Interviewer: The target is a DUF2442 domain-containing protein from Xanthobacter: MDYEAAREQGEARLRGPRAESAFFDPACVRLVIRLTDGAVLELVPSDVQGLERATPAELAEIELEPFGLALHFPKLNADLYVPALAQGVFGSASWMADRARRRPPADL

The starting nanobody, numbered sequentially rather than by an antibody scheme, is: QVQLQESGGGLVQAGGSLRLSCAASGNTSNIFVMGWYRQAPGKEREFVASIFSNGETNYADSVKGRFTISRDNAKNTVYLQMNSLKPEDTAVYYCAVLQISGTTVLRPLSYWGQGTQVTVSS

Computed backbone of the complex, before any changes:
């Protein structure tokens, strides 16, 4: 596989999946994202870079950006890329490593 | 910032054709997806078509076979060829663009045009 083919395969992972809808459930403290393929992502906001200190009021307002590939939180001025979330990428590698060290296992 | 300018709208008879254009200007690096939405009076804005930088396309079922999306990456311009137009295609058509920036954390940024009116008379 040459360099151009490897780059194209990396970019293919950025084209989907897409979100159909998203909302924040304050009772469970979960960001819930329904994907067009029927899958559902349930995320704890503190596990996601950019949302880790957000209040429930700030998380409640979510705009689904064009093409279903991004979520915008206007109260936080935060943007999440849905294909990355679906691949378990919730922040930079260093951020995710730091989070794993700081956050003991929960009974979730 | 990315600025979007739509053109090509107008009045056309049913069965006719129109070609919409949307040119992106400003900081246009890494424009990943370009596409079109439309909004008829009293209705929600709905997806029409999109095209990725590699040329892969998606269409709403209501326009498949009649509309063709294409893009010129060098000009950062997306086109919508609309054939066999019907009165129900009457709407304001909005260009939309998704730009992805960053290397370690991908930052999606979206932009919308001001819209161009398409009116299809019977």
């Amino acid at each position: 596989m040459d360099y151009e083919a490897a780059r194209e395969q990396g970019e293919a992972r950025l084209r989907g999946p897409r979100a159909e809808s998203a909302f924040f459930d304050p009772a469970c403290v979960r960001l819930v994202i329904r994907l067009t393929d029927g899958a559902v992502l349930e995320l704890v906001p503190s596990d996601v870079q950019g949302l880790e200190r957000a209040t429930p009021a700030e998380l409640a307002e979510i705009e689904l950006e064009p093409f279903g590939l991004a979520l915008h939180f206007p109260k936080l001025n935060a943007d999440l890329y849905v294909p990355a979330l679906a691949q378990g990428v919730f922040g930079s590698a260093s951020w995710m490593a730091d989070r794993a060290r700081r956050r003991p296992p929960a009974d979730l | 910032q990315v600025q979007l300018q739509e053109s090509g709208g107008g009045l056309v008879q049913a069965g006719g054709s129109l070609r919409l254009s949307c040119a992106a200007s400003g900081n246009t690096s890494n424009i990943f997806v370009m596409g079109w939405y439309r909004q008829a009076p009293g209705k929600e804005r709905e997806f029409v078509a999109s095209i990725f930088s590699n040329g892969e396309t998606n269409y709403a079922d209501s326009v498949k076979g009649r509309f063709t999306i294409s893009r010129d990456n060098a000009k950062n311009t997306v086109y919508l060829q609309m054939n066999s137009l019907k009165p129900e295609d009457t709407a304001v058509y909005y260009c939309a663009v998704l730009q992805i920036s960053g290397t370690t954390v991908l930052r999606p940024l979206s932009y919308w045009g001001q819209g161009t009116q398409v009116t299809v008379s019977s």

Designer: All structures and binding effects here are computed predictions, so experiments might show something different.

Interviewer: The first candidate makes the binder swaps S50->V in CDR2 and A96->V in CDR3. Both old residues lie against target F67, and A96 also meets target P66. What happens?

Designer: The predicted effect is negative. The valines keep those partners, but binder F32 loses target R15. Branched side chains may fit less comfortably here.

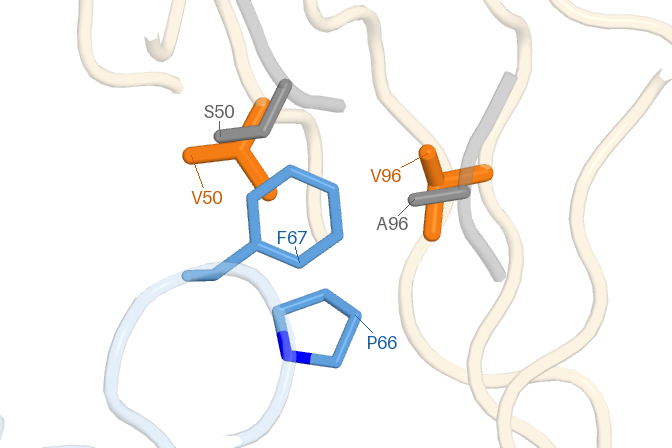
A96->V and S50->V beside target P66 and F67, with old side chains gray, new ones orange and target residues blue. Here and below, any dashes link polar atoms that lie close in one sampled model; the text counts only contacts that most of the models share.

Interviewer: What about A96->I, I100->W, V105->T and L106->V, all in CDR3? The originals cover target L14, P66, F67, Y81, G91 and S92.

Designer: That is a far poorer predicted binder. With no reliable placement on the target, no single swap can be blamed.

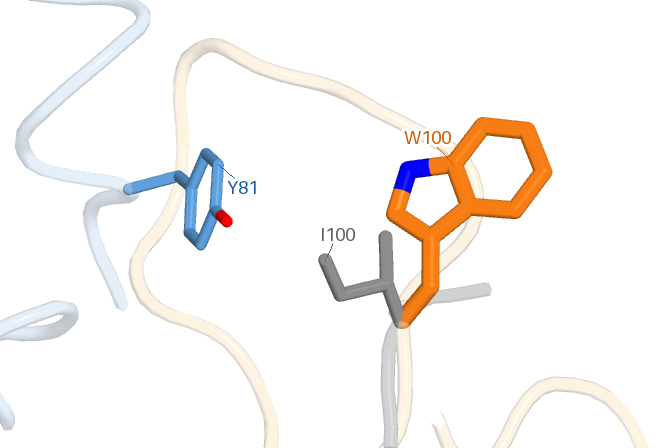
I100->W near target Y81, overlaid on the parent's pose.

Interviewer: Next come G35->H in CDR1, F52->R in CDR2 and V105->S. G35 grazes target F67, F52 meets target R15 and L69, and V105 meets target G91 and S92.

Designer: The predicted effect is strongly negative, and the pose is uncertain. Histidine might crowd target F67, while arginine might repel target R15.

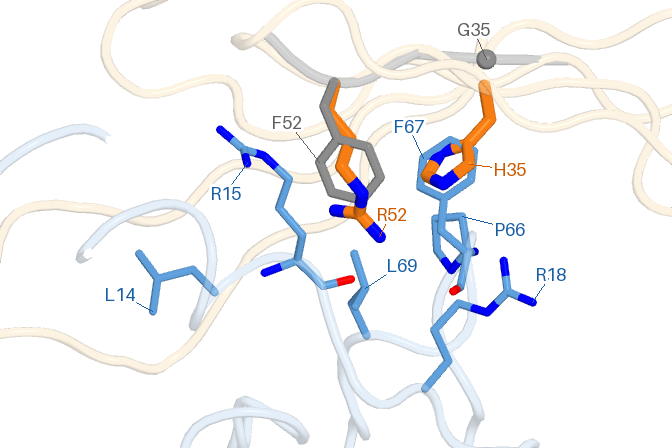
F52->R and G35->H overlaid on the parent's pose, near target R15, F67 and L69.

Interviewer: And E56->S, N58->V, P108->S and S110->N? The CDR2 pair brushes target R15 and R18. In CDR3, P108 rests on target A70 and D79 through Y81, while S110 hydrogen-bonds to target E65.

Designer: It is a much poorer predicted binder, without a trustworthy pose to explain why.

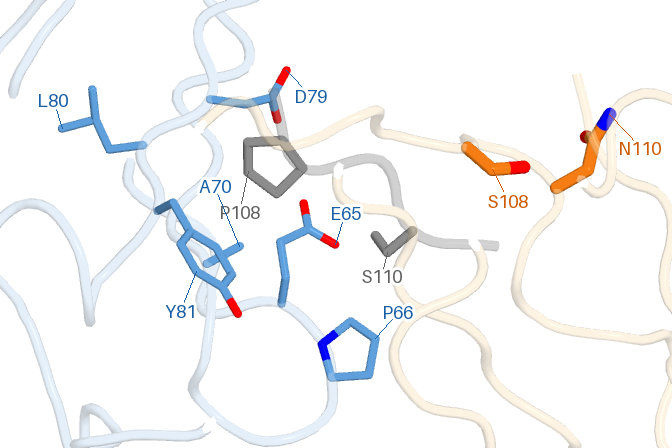
P108->S and S110->N overlaid on the parent's pose, near target E65, D79 and Y81.

Interviewer: How does L109->R fare alone? This CDR3 leucine only skims target D79.

Designer: The predicted effect is positive, so this becomes the parent for further swaps. Arginine hardly reaches target E65, but its charge may suit that acidic neighborhood.

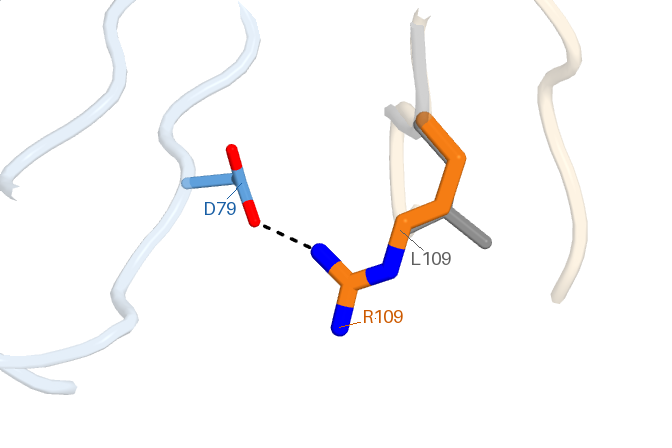
L109->R beside target D79.

Interviewer: Now take V33->I in CDR1 and T104->N in CDR3, where the old residues touch target F67 and S92, respectively.

Designer: Together they give a far poorer predicted binder. I33 adds target L69, while N104 only brushes target G91 and S92. These modest changes don't explain so large a drop.

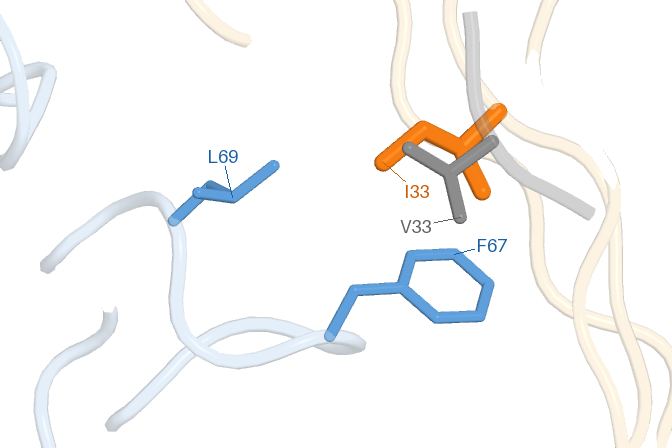
V33->I beside target F67 and L69.

Interviewer: What of F32->G, N54->D and R109->P? F32 in CDR1 leans on target L14 and R15, N54 in CDR2 shares R15, and R109 grazes target E65.

Designer: The predicted effect is sharply negative, with no dependable pose. Glycine removes a nonpolar surface and proline restricts the backbone, so either might unsettle a loop.

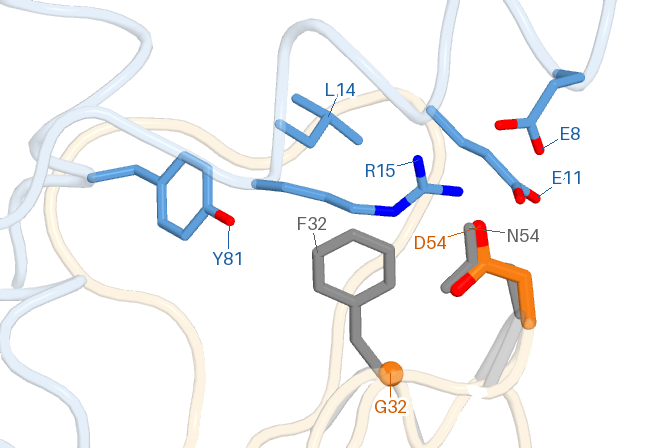
F32->G and N54->D overlaid on the parent's pose, near target L14 and R15.

Interviewer: Consider N54->R, A96->F, V97->Y and R109->T. N54 touches target R15 and A96 target P66 and F67, while V97 and R109 skim target F67 and E65.

Designer: This is a much poorer predicted binder. The pose moves, R54 only grazes target E8 and E11, and Y97 and T109 lack stable partners. F96 keeps its contacts, but framework Y37 loses its packing against target F67, possibly through crowding.

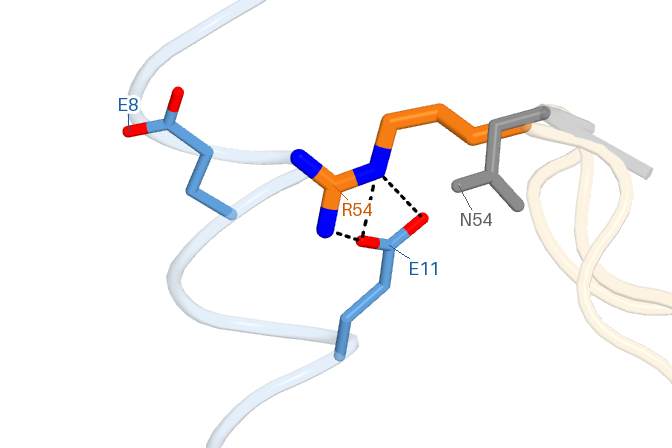
N54->R near target E8 and E11, with the parent overlaid on the new pose.

Interviewer: And N54->D with P108->A? N54 sits against target R15, and P108 against target A70, D79 and Y81.

Designer: The predicted effect is negative. In a shifted pose, D54 forms a salt bridge with target R15, but A108 retains only target Y81. Binder F32 and V105 also lose contacts, and the losses may outweigh the bridge.

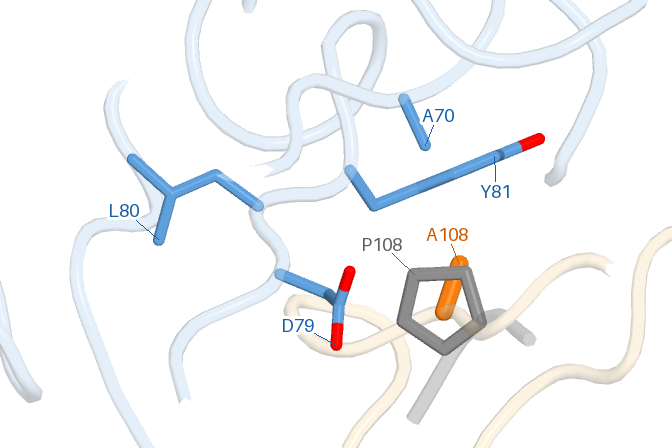
P108->A beside target A70, D79, L80 and Y81.

Interviewer: Suppose N54->D and P108->A come with F32->L and T104->N. F32 contacts target L14 and R15, and T104 target S92.

Designer: That makes a better predicted binder, and all four carry forward. The pose shifts, with L32 on target L14 and Y81 and D54 bridging to target R15. N104 hydrogen-bonds to target Q49 and the S92 backbone, A108 pairs backbones with target D79, and framework R45 gains a salt bridge to target E65. The two added swaps jointly reverse the previous result, perhaps by letting CDR3 settle along the target strand.

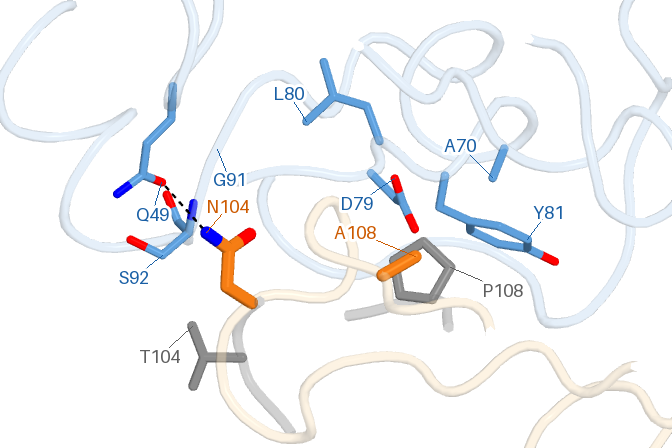
P108->A and T104->N with target Q49, D79 and S92.

Interviewer: In this parent, V105 lies against target E11 and A12. What does V105->P do?

Designer: The predicted effect is about neutral, so the parent stays. Proline makes only glancing contact with target Y81, A84 and V89, suggesting that valine's contacts are dispensable.

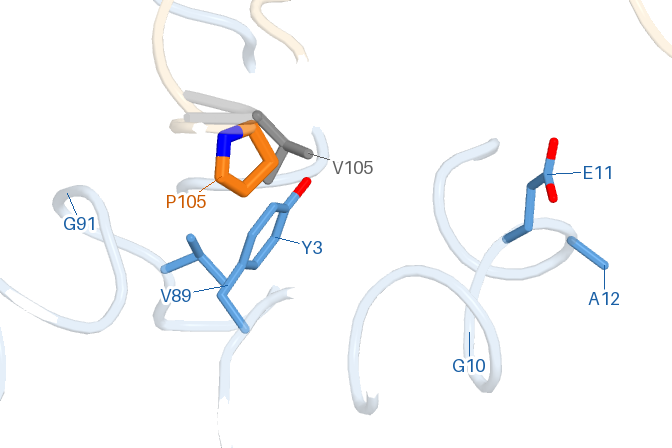
V105->P with target E11, A12 and V89.

Interviewer: Then E56->D, L98->F and I100->L? E56 has a salt bridge to target R15. In CDR3, L98 touches target P66, L69 and Y81, and I100 shares Y81.

Designer: A far poorer predicted binder results. The shorter D56 loses its bridge, F98 spreads over target F67, L69, A70 and Y81, and L100 keeps Y81. Binder R45 also loses its bridge to target E65, so weaker charge pairing may contribute.

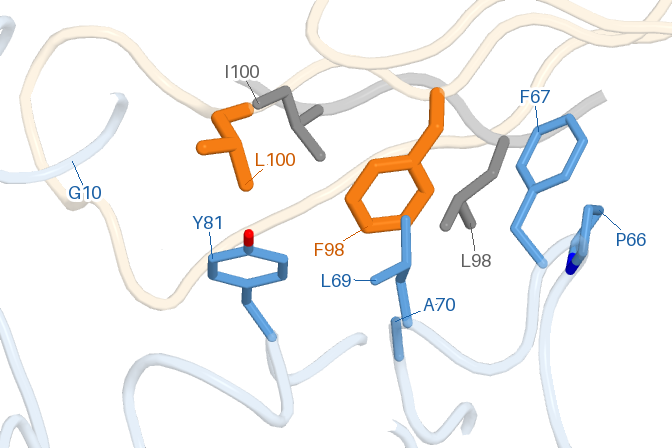
L98->F and I100->L with target F67, L69, A70 and Y81.

Interviewer: How about I100->L, V105->P and R107->F in CDR3? I100 meets target Y81, V105 target E11 and A12, and R107 just reaches target D79.

Designer: The predicted effect is positive, and this is the new parent. L100 holds target Y81, P105 meets target V89, and F107 rests on target Q49 and L80. Binder R109 gains a hydrogen bond to target N77. Added nonpolar packing plausibly helps, though no swap earns the credit alone.

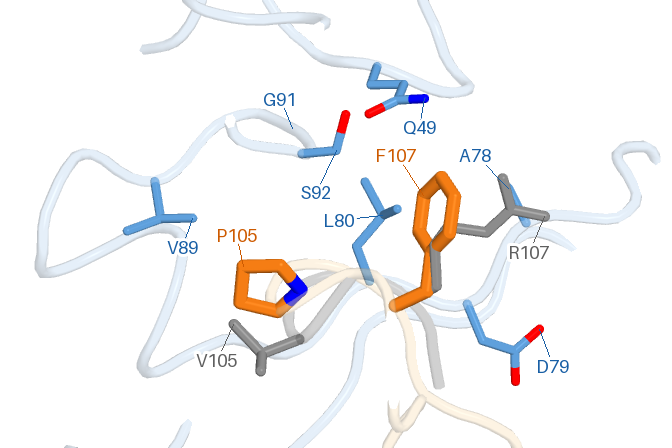
V105->P and R107->F with target Q49, L80 and V89.

Interviewer: Next are L32->V, S53->D and S110->A. L32 touches target L14 and Y81, S53 in CDR2 skims L14, and S110 meets target P66.

Designer: Predicted binding is essentially unchanged, and the parent stands. V32 only grazes target Y81, D53 has no lasting partner, and A110 keeps target P66. New packing by binder V33 and L98 may offset the losses.

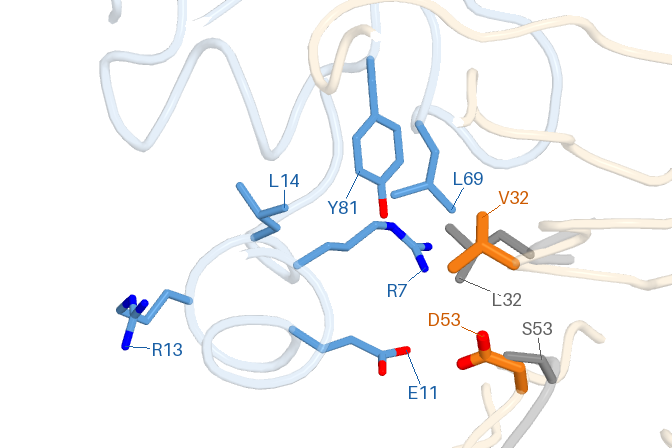
L32->V and S53->D with target L14 and Y81.

Interviewer: What about V33->I with N58->D? V33 lies on target F67, and N58 brushes target R18.

Designer: This is a better predicted binder, and both swaps are kept. I33 spans target F67 and L69, while D58 makes no consistent contact. The extra packing may help, but V33->I also appears in a far poorer candidate, so context or D58 could matter.

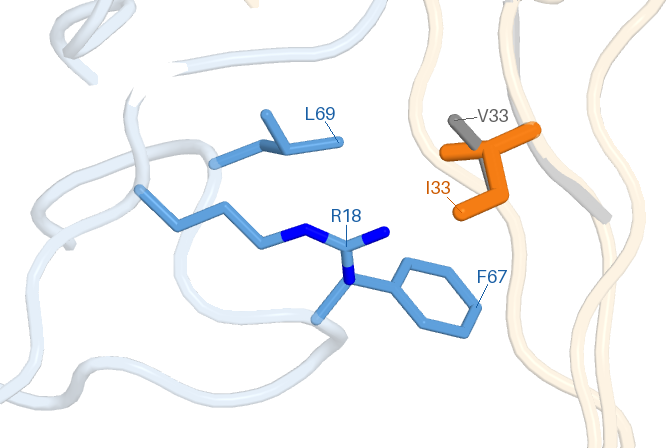
V33->I with target R18, F67 and L69.

Interviewer: Take G35->D, A96->G, L106->F and S110->G. G35 and A96 sit by target F67, and S110 hydrogen-bonds to target D79. L106 nestles among target Q49, L80, L85, F90 and G91, pairing backbones with Y81.

Designer: The predicted effect is heavily negative, with no convincing pose. Phenylalanine might overfill leucine's pocket, or aspartate might bury a charge beside target F67.

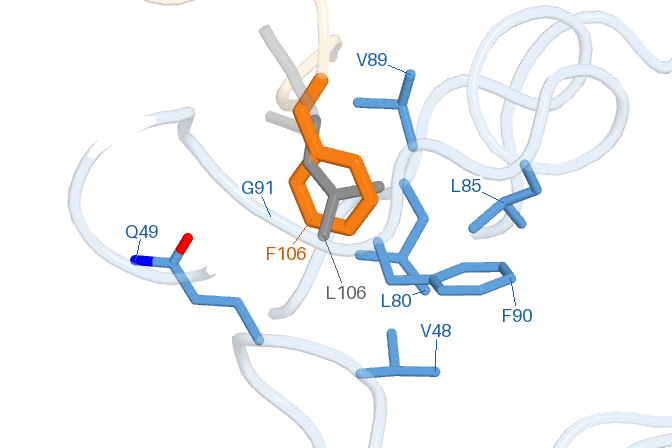
L106->F among target Q49, L80, L85 and F90.

Interviewer: And N104->H? The asparagine hydrogen-bonds to target Q49 and touches target S92.

Designer: The predicted effect is roughly neutral, so asparagine stays. Histidine keeps the Q49 bond and adds one to the target S92 backbone, but binder L106 loses target Q49 and G91, perhaps cancelling the gain.

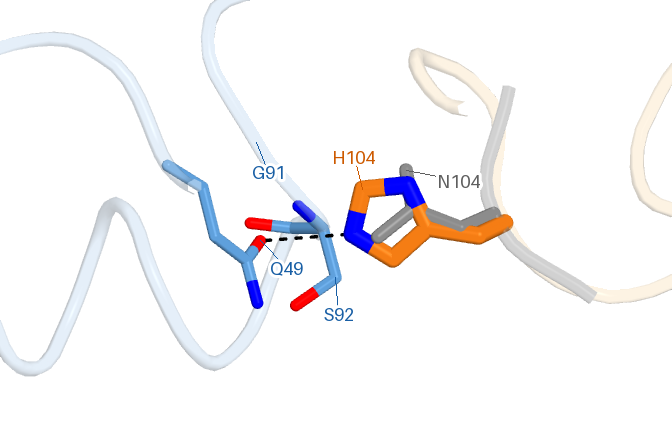
N104->H with target Q49, G91 and S92.

Interviewer: Which design comes out best overall?

Designer: The one carrying F32->L, V33->I, N54->D, N58->D, I100->L, T104->N, V105->P, R107->F, P108->A and L109->R. It is a far better predicted binder than the start, with a confidently modelled interface: QVQLQESGGGLVQAGGSLRLSCAASGNTSNILIMGWYRQAPGKEREFVASIFSDGETDYADSVKGRFTISRDNAKNTVYLQMNSLKPEDTAVYYCAVLQLSGTNPLFARSYWGQGTQVTVSS

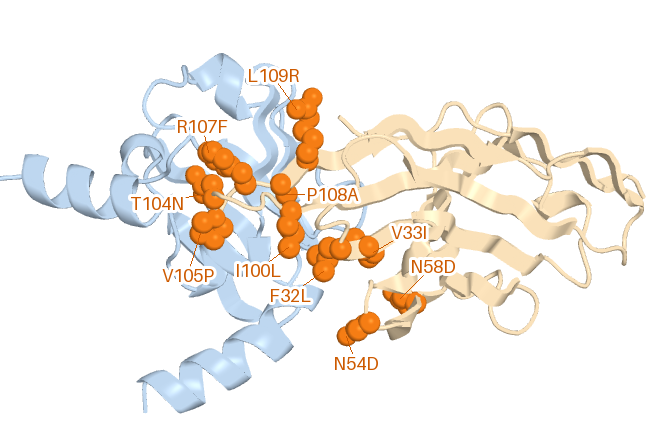
The final complex, with the target pale blue, the binder pale orange and side chains that differ from the start as orange spheres.

Interviewer: So what does this target want from a binder?

Designer: The predictions favor surrounding target P66 and F67 with the framework aromatics Y37, F47 and W112, while binder positions 35, 50 and 96 stay small. Nonpolar binder residues I33, F52 and L98 cover target L69, and leucines at 32 and 100 meet target Y81.

In CDR3, they favor L106 in the pocket by target L80, L85 and F90, with F107 alongside and backbone bonds from 106 and 108 to the target strand. Position 104 takes asparagine or histidine to bond with target Q49. Acidic binder residues 54 and 56 suit target R15, and arginines at 45 and 109 suit the area around target E65.

They disfavor candidates that enlarge binder 35, 96, 98 or 106, or put arginine at 52 or 54. Those swaps all come in groups, so each warning is tentative.